# Shaping a nanobody against a pyrimidine 5'-nucleotidase

A tyrosine on a helix of the Sphingomonadales pyrimidine 5'-nucleotidase offers a binder two things at once: a ring to rest against and a hydroxyl for hydrogen bonding. Here a nanobody (VHH) addresses the surface around it. All structures and outcomes are computed rather than measured, so they may be mistaken.

Target sequence: MNPALHQIDNWIFDLDNTLYPVSSGIHRQMDDRIRGFVARTLHLTNDEAHQVQKDYFKQYGTTLSGLMALHGTDPFEYLADVHDFPLGSIDPAPDLAAHLNALPGRKIIFTNADAPYAGRVLDRLGLTGIFEQIVDIHCLSYTPKPAQSAYDTLLAQTGVDPARSIFFEDMARNLLPAKTMGMRTVWIDSGWHESRWGHDGGDDDAFSHVDYRTDSLAGWLENAIETLKISAQ

Starting nanobody: EVQLVESGGGLVQAGGSLRLFCAASGFTDSNTTIAWLRQAPGKRREWVALILNSDTTIYAKSVKDRFTISRDNAKNTVSLQMNSLKPEDTAIYFCAKIEIPGGQLYTSWGQGTQVTVSS

Structure prediction before any mutation:
């Protein structure tokens, strides 16, 4: 935790499995929709579609990126379909809302999802109006995190100074480009296998780009706010 | 930069078989997909079969169960076994290497090989 927090002007957050916990099970609903979309559009069985979904995610960064690159899929059709599920398993987050409102500076969402879905998630969480900007997959021209150009776009769209910015992510691999450009990095580590994807899991050096590690975003922010109050004295 | 080279095309009667080959030096394992596409006279180029770096294969509906794509990494070749050929399979067949170096899509094409299926 250290004196660098009073230098932070820009608080940048991933959306999925970061603003709400993995335990909400949203990823399962989204995976089911994605698998269904892949199965219908590529004329595959469910098992074949599941394999394609995973392979495209690993090879192209997102399933959408693979579908666009290899099949010319319309990203608006895909995103509308795969995000069309209820959010009832997400609990409202009044503690998180209070902590975010207490943070000084800019609050920004940086997501591989789209802005309409992000708006629904924020409404469900009780976070409407807290974030000044959502940098979504359309803004990224469908080149997702962790590709360098996604972070270049973030800087261009928001004007943030990386040295005065902190980035919160559940996917450890997505923190590396942010760290390389000078941001502070916070890993929301739920213990979920997929949050570690893209790093060899047995090597502690594989996470040297992570400045802070937590299983609770709200708890981490509460401590950060206390640190900021002490430093202001 | 080495180009992809297709071979194995020719004339065959309906119901027959052909095997196409695609050779490339500099074949990379990571983030590379190899595809066969085809272009029939007067029509747009369409994809036929894919093989991912994981060896997962995907086929266009019109050729599923008749065509098989396979890869030999030791020889830097990808092949397309085409069985139960129909006159509508007549086309120029192209091999494509699809890569994402540094997150940017890049596609390399071969010159194509003619397949003609007589009725």
């Amino acid at each position: 935790m250290n004196p660098a927090l009073h230098q932070i002007d820009n608080w940048i957050f991933d959306l999925d499995n970061t603003l709400y916990p993995v335990s909400s099970g949203i990823h399962r609903q989204m995976d089911d929709r994605i698998r269904g979309f892949v199965a219908r559009t590529l004329h595959l069985t469910n098992d074949e579609a599941h394999q394609v979904q995973k392979d495209y995610f690993k090879q192209y960064g997102t399933t959408l990126s693979g579908l666009m690159a290899l099949h010319g899929t319309d990203p608006f059709e895909y995103l509308a379909d795969v995000h069309d599920f209820p959010l009832g398993s997400i609990d409202p987050a009044p503690d998180l809302a209070a902590h975010l409102n207490a943070l000084p500076g800019r609050k920004i969402i940086f997501t591989n999802a789209d802005a309409p879905y992000a708006g629904r998630v924020l409404d469900r969480l009780g976070l409407t109006g807290i974030f000044e900007q959502i940098v979504d997959i359309h803004c990224l021209s469908y080149t997702p995190k962790p590709a360098q150009s996604a972070y270049d776009t973030l800087l261009a769209q928001t004007g943030v100074d990386p040295a005065r910015s902190i980035f919160f992510e559940d996917m450890a691999r997505n923190l590396l480009p942010a760290k390389t450009m000078g941001m502070r990095t916070v890993w929301i580590d739920s213990g979920w296998h997929e949050s570690r994807w893209g790093h060899d899991g047995g090597d502690d050096d594989a996470f040297s780009h992570v400045d802070y590690r937590t299983d609770s975003l709200a708890g981490w922010l509460e401590n950060a706010i206390e640190t900021l109050k002490i430093s202001a004295q | 930069e080495v180009q992809l080279v297709e071979s194995g095309g020719g004339l065959v009667q309906a119901g027959g078989s052909l095997r196409l080959f695609c050779a490339a030096s500099g074949f990379t394992d990571s983030n590379t997909t190899i595809a066969w596409l085809r272009q029939a006279p007067g029509k747009r180029r369409e994809w036929v079969a894919l093989i991912l770096n994981s060896d997962t294969t995907i086929y266009a509906k019109s050729v599923k169960d008749r065509f098989t794509i396979s890869r030999d990494n030791a020889k830097n070749t990808v092949s397309l076994q085409m069985n139960s050929l129909k006159p509508e399979d007549t086309a120029i067949y192209f091999c494509a290497k699809i890569e994402i170096p540094g997150g940017q899509l890049y596609t390399s094409w071969g010159q194509g090989t003619q397949v003609t299926v007589s009725s």

Numbering runs sequentially along each chain, without an antibody scheme. The tyrosine is target Y60, and at the start binder T33 hydrogen-bonds to it and to target Q59. In CDR2, binder S54 and T56 hydrogen-bond to target D55, while binder L50, L52 and I58 cover a patch including target V52, Y56 and L70. CDR3 reaches target Y60, A69 and L70.

Each design makes one or more swaps in the parent sequence, meaning the best binder so far, and is compared with it.

## I58V

What happens when this CDR2 isoleucine loses one carbon?

Result: The design ranks higher, and I58V enters the parent sequence. Binder I58 rests against target V52 and Y56, whereas valine only grazes them and target L42 and L44. Lighter contact does not itself explain the gain, though a smaller hydrophobic group may fit more easily.

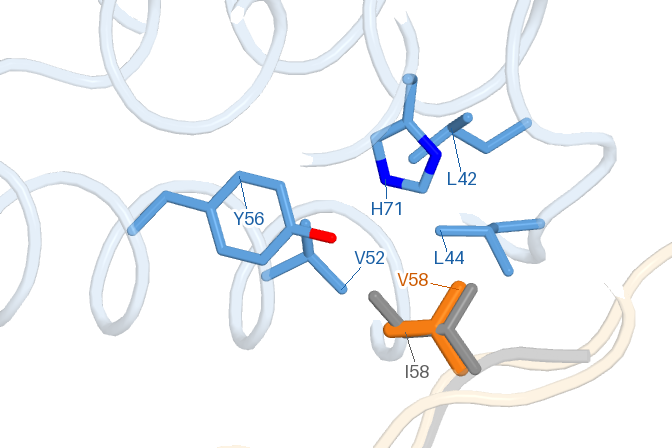
I58V near target L42, L44, V52, Y56 and H71, with the old side chain gray, the new one orange and target residues blue. Here and below, any dashes link polar atoms that lie close in one sampled model; some don't hold up in repeat predictions, and the text doesn't count them.

## L52R

How does arginine fare in place of this CDR2 leucine?

Result: Predicted affinity is far lower. Binder L52 lies against target D55, Y56 and Q59, but with arginine the nanobody cannot be placed reliably. Although arginine could in principle pair with target D55, its long, charged side chain probably suits this spot less than compact leucine.

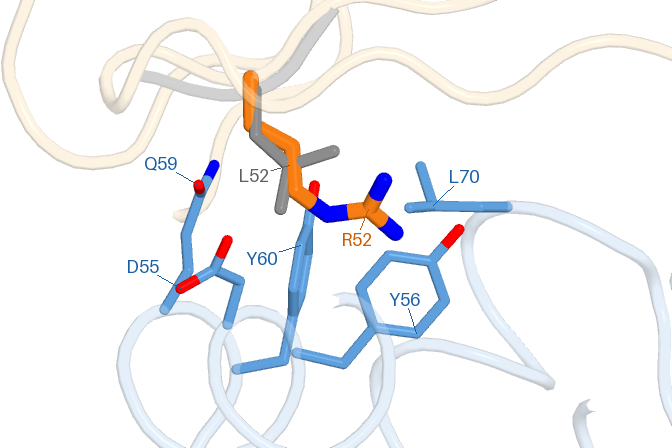
L52R laid onto the parent's pose, beside target D55, Y56 and Q59.

## N31D

Does turning a CDR1 amide into an acid matter?

Result: The ranking is about the same, and the parent sequence stays. Either side chain leaves binder position 31 just brushing target Q59, which may be why the charge is tolerated.

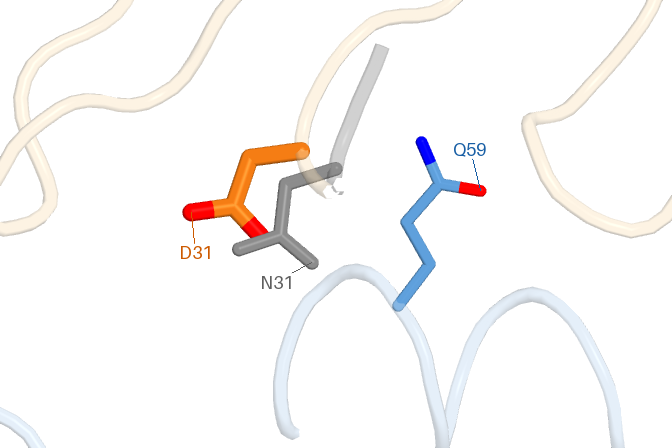
N31D beside target Q59.

## N31D+L52Y

What if that acid comes with an aromatic ring in CDR2?

Result: This design ranks far lower. No dependable model of the complex emerges to show what replaces binder L52's contacts with target D55, Y56 and Q59. Since N31D alone changes little, L52Y is the likely cause, perhaps through its bulk.

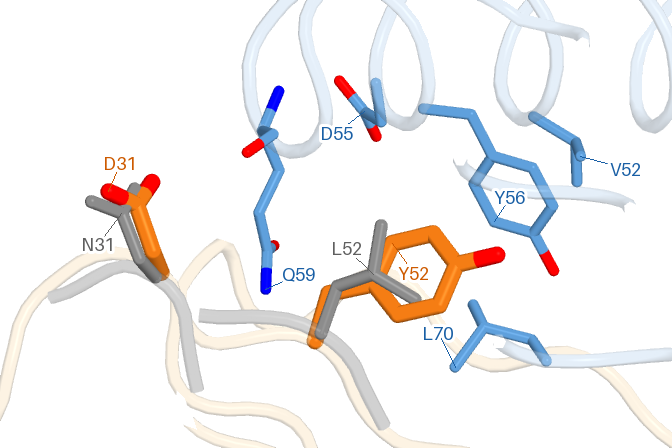
N31D+L52Y laid onto the parent's pose, near target D55, Y56 and Q59.

## L50M+L52H+V58Y

How does CDR2 respond to exchanging three aliphatic side chains?

Result: The modelled interaction gets much weaker. In the parent, binder L50 meets target L70, binder L52 meets target D55, Y56 and Q59, and binder V58 skims the patch around target V52. The variant has no trustworthy placement. Two new rings may crowd this surface, but no swap is isolated.

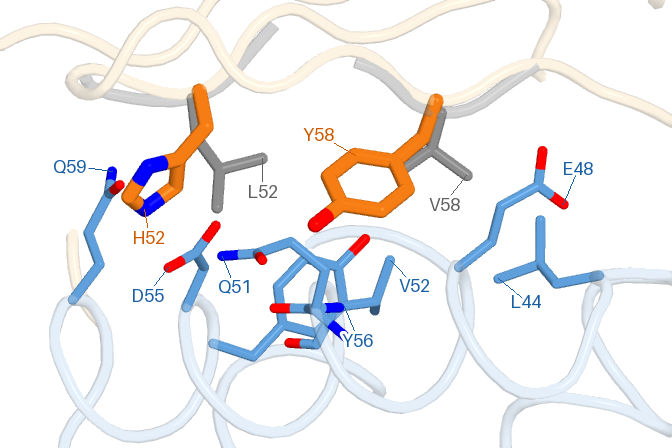
L52H+V58Y laid onto the parent's pose, near target V52, D55 and Y56.

## T56S+L105E

What follows from removing a CDR2 methyl group and adding a CDR3 charge?

Result: Predicted affinity is lower. Binder S56 keeps threonine's hydrogen bond to target D55, but neighbouring binder S54 loses its own. Binder E105 touches target A69 as leucine does, although alanine's methyl offers a carboxylate no partner. Either the lost bond or that mismatch could be responsible.

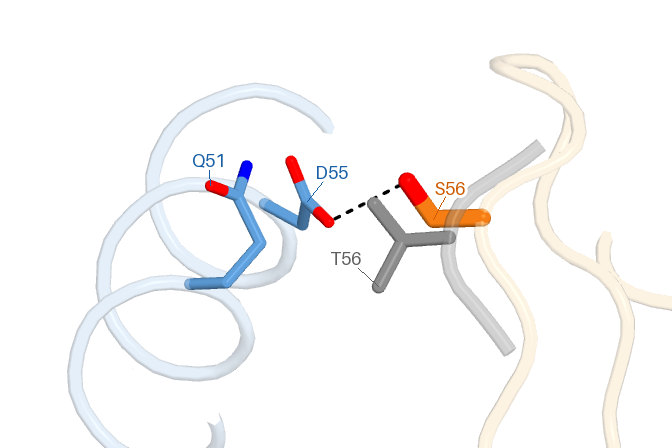
T56S beside target Q51 and D55.

## T57I+Q104E

What comes of changing two residues that have no steady contact with the target?

Result: The modelled interaction gets stronger, and both swaps are carried forward. Binder I57 still lacks a steady partner, while binder E104 in CDR3 gains a hydrogen bond to target S149. Carboxylates are good acceptors, so this is a plausible source of the gain, though T57I may contribute indirectly.

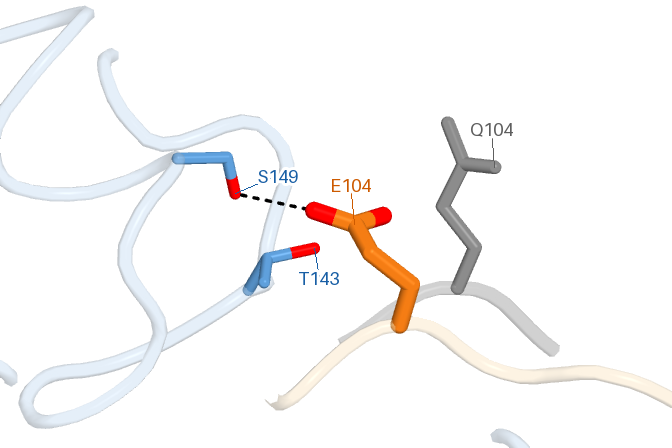
Q104E beside target T143 and S149.

## L50Y+L52M+I100L

How do tyrosine, methionine and leucine serve at three packing positions?

Result: The design ranks far lower. Binder Y50 keeps the contact with target L70, bonds to its backbone and reaches target H71. Binder M52 adds target Q59 to leucine's contacts, and binder L100 stays against target Y60. Yet binder E104 loses its bond to target S149, suggesting that extra local contacts can come at the expense of fit elsewhere.

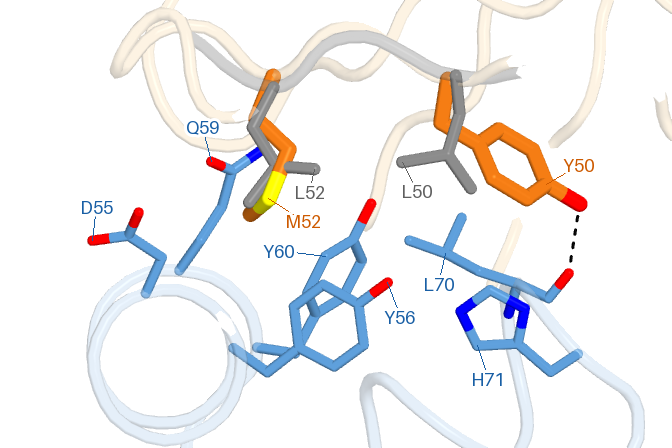
L50Y+L52M near target D55, Y56, Q59, L70 and H71.

## L50W+T56Y+G103Q

What does enlarging three residues across CDR2 and CDR3 do?

Result: Predicted affinity is much lower, and the variant's position on the target is uncertain. In the parent, binder L50 rests on target L70, binder T56 bonds to target D55, and binder G103 grazes target T143 and A147. Any of these places may lack room for its replacement.

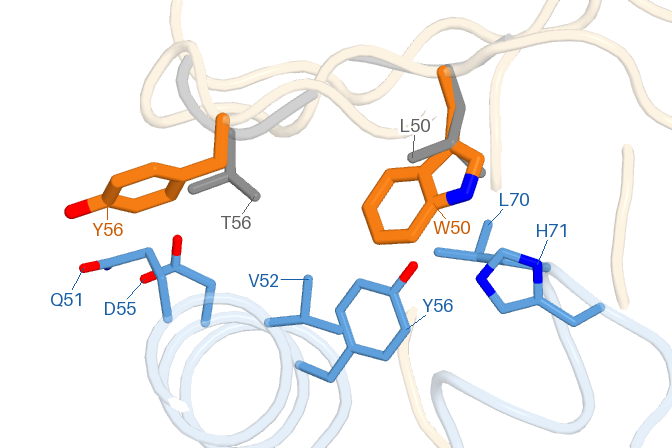
L50W+T56Y laid onto the parent's pose, near target D55, Y56, L70 and H71.

## N31T+I100L

How does a CDR1 threonine combine with shifting a methyl branch in CDR3?

Result: The pair ranks far lower. Binder position 31 still brushes target Q59 and binder position 100 still meets target Y60, but the backbone of binder T32 loses its hydrogen bond to target Q59. I100L now appears in two large declines, which casts suspicion on leucine's shape without isolating it.

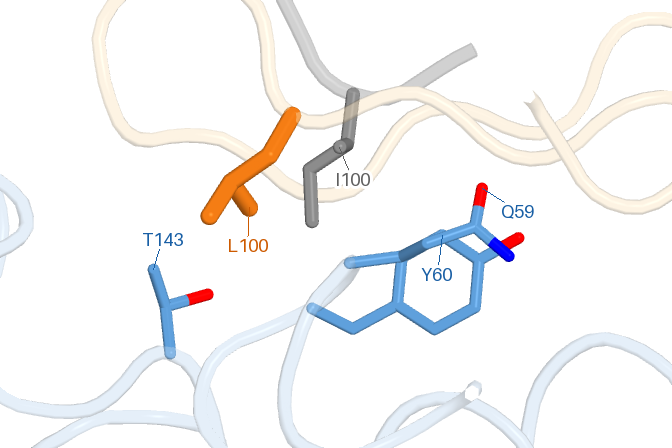
I100L near target Q59, Y60 and T143.

## D55G+I100A+L105I

What if the binder's own D55 becomes glycine while two CDR3 side chains change shape?

Result: Predicted affinity is higher, and all three swaps join the parent sequence. Binder position 55 has no steady target contact before or after. Binder A100 still touches target Y60, and binder I105 now reaches that tyrosine as well as target A69.

Elsewhere, the backbone of binder I98 gains a hydrogen bond to target Y60, binder W47 meets target L42, and binder E104 settles against target A147. Alanine may let CDR3 close around the tyrosine, and glycine may ease the CDR2 turn, but their contributions cannot be separated.

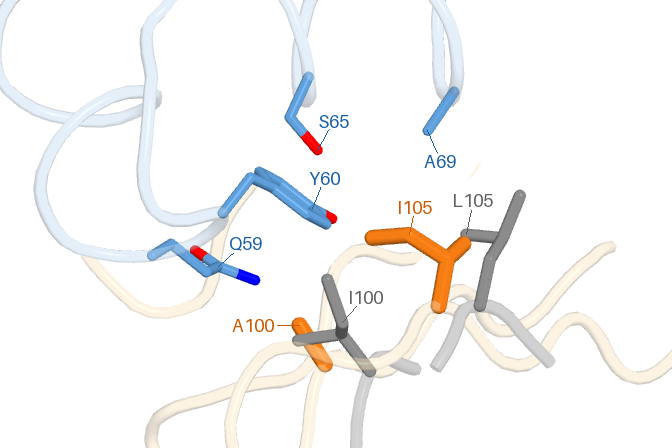
I100A+L105I near target Q59, Y60, S65 and A69.

## S30Y+V58T

What is the effect of a ring in CDR1 and a hydroxyl in CDR2?

Result: The modelled interaction gets much weaker. Neither residue at binder position 30 steadily touches the target. Binder V58, which in this parent lies against target H71, gives way to a threonine against target L44. Binder K64 loses its bond to the backbone of target H43, although binder I105 gains contact with target S65. A hydroxyl may be costly in this largely nonpolar patch, but S30Y could also matter.

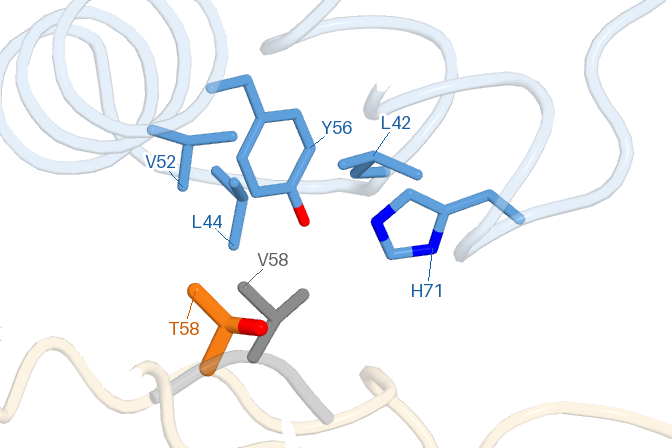
V58T among target L42, L44, V52, Y56 and H71.

## T32D+E104D

How does an aspartate in each of CDR1 and CDR3 fare?

Result: Predicted affinity is essentially unchanged, so neither swap is kept. Binder D32 makes a backbone hydrogen bond to target Q59, which T32 only grazes in this parent. The shorter binder D104 still bonds to target S149 but gives up glutamate's bond to that residue's backbone and its contact with target A147. Gain and loss may cancel.

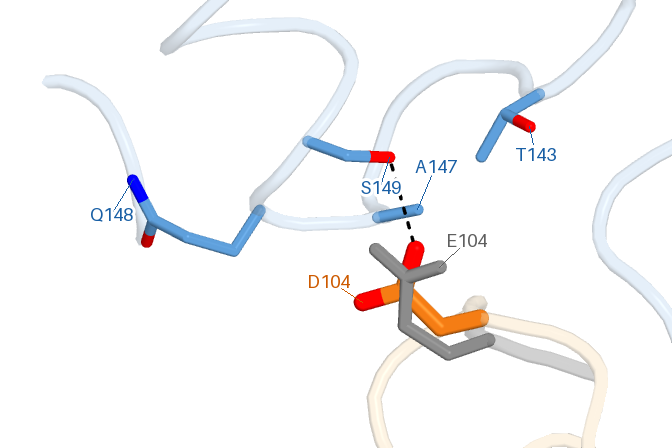
E104D near target T143, A147, Q148 and S149.

## N31E+T32V+I98T

What happens when two CDR1 swaps accompany a smaller, polar residue in CDR3?

Result: This combination ranks far lower. Binder E31 retains the backbone bond to target Q59, while binder V32 loses threonine's light touch there. Binder I98 lies against target Y60 and L70, but T98 hardly reaches either and lacks the backbone bond to the tyrosine. Binder E104 also loses its hold on target A147 and S149. Isoleucine may brace the whole loop, though the CDR1 swaps cannot be excluded.

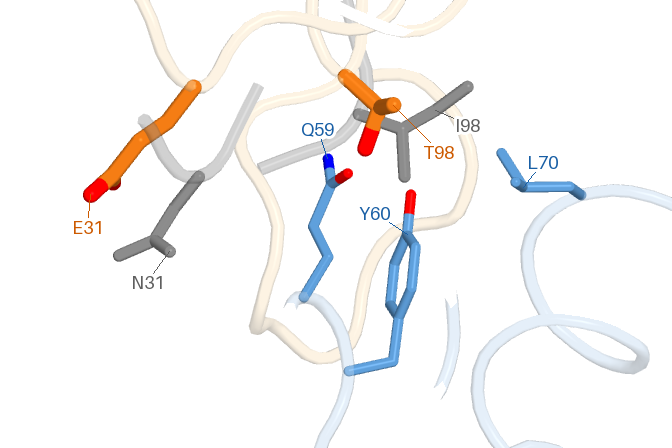
N31E+I98T near target Q59, Y60 and L70.

## V58T+I98A+E104F

How do threonine, alanine and phenylalanine perform at three separate contact points?

Result: Predicted affinity is far lower, and no reliable arrangement of the complex is found. The swaps replace binder V58 beside target H71, binder I98 against target Y60 and L70, and the carboxylate bonded to target S149. Alanine offers less packing surface and phenylalanine cannot make those bonds, so several losses may add up.

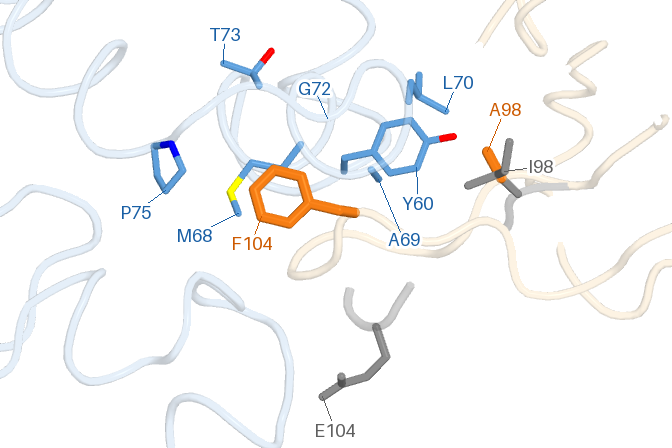
I98A+E104F laid onto the parent's pose, near target Y60, A69 and L70.

## The resulting nanobody

The best design carries D55G+T57I+I58V+I100A+Q104E+L105I and ranks far higher than the start, with a confidently predicted interface.

Final sequence: EVQLVESGGGLVQAGGSLRLFCAASGFTDSNTTIAWLRQAPGKRREWVALILNSGTIVYAKSVKDRFTISRDNAKNTVSLQMNSLKPEDTAIYFCAKIEAPGGEIYTSWGQGTQVTVSS

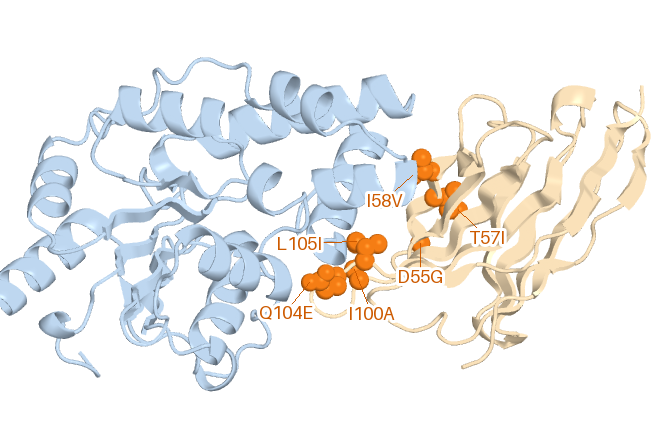
The whole final complex, with the target pale blue, the binder pale orange and side chains that differ from the start as orange spheres.

## What this target wants from a binder

The predictions favor surrounding target Y60 with hydrogen bonds and modest hydrophobic groups. Binder T33 and the backbone of binder I98 supply the bonds, while binder I98, A100 and I105 supply the packing.

Along target Y56, L70 and H71, they favor compact aliphatic side chains: leucine at binder positions 50 and 52, and valine at 58. The framework extends the interface, with binder W47 against target L42 and H71, and binder K61 and K64 at target H43. The favored polar contacts are small hydroxyls at binder 54 and 56 for target D55, the CDR1 backbone for target Q59, and an acid at binder 104 for target S149.

The clearest thing to avoid is a long charged or aromatic residue at binder 52. Designs also rank lower with methionine or rings at binder 50, threonine or tyrosine at 58, smaller residues at 98, leucine at 100 or glutamate at 105. Those warnings come from combined swaps, so each is less certain. Throughout, the predictions appear to favor side chains that preserve the fit of the whole interface over those that simply touch more of the target.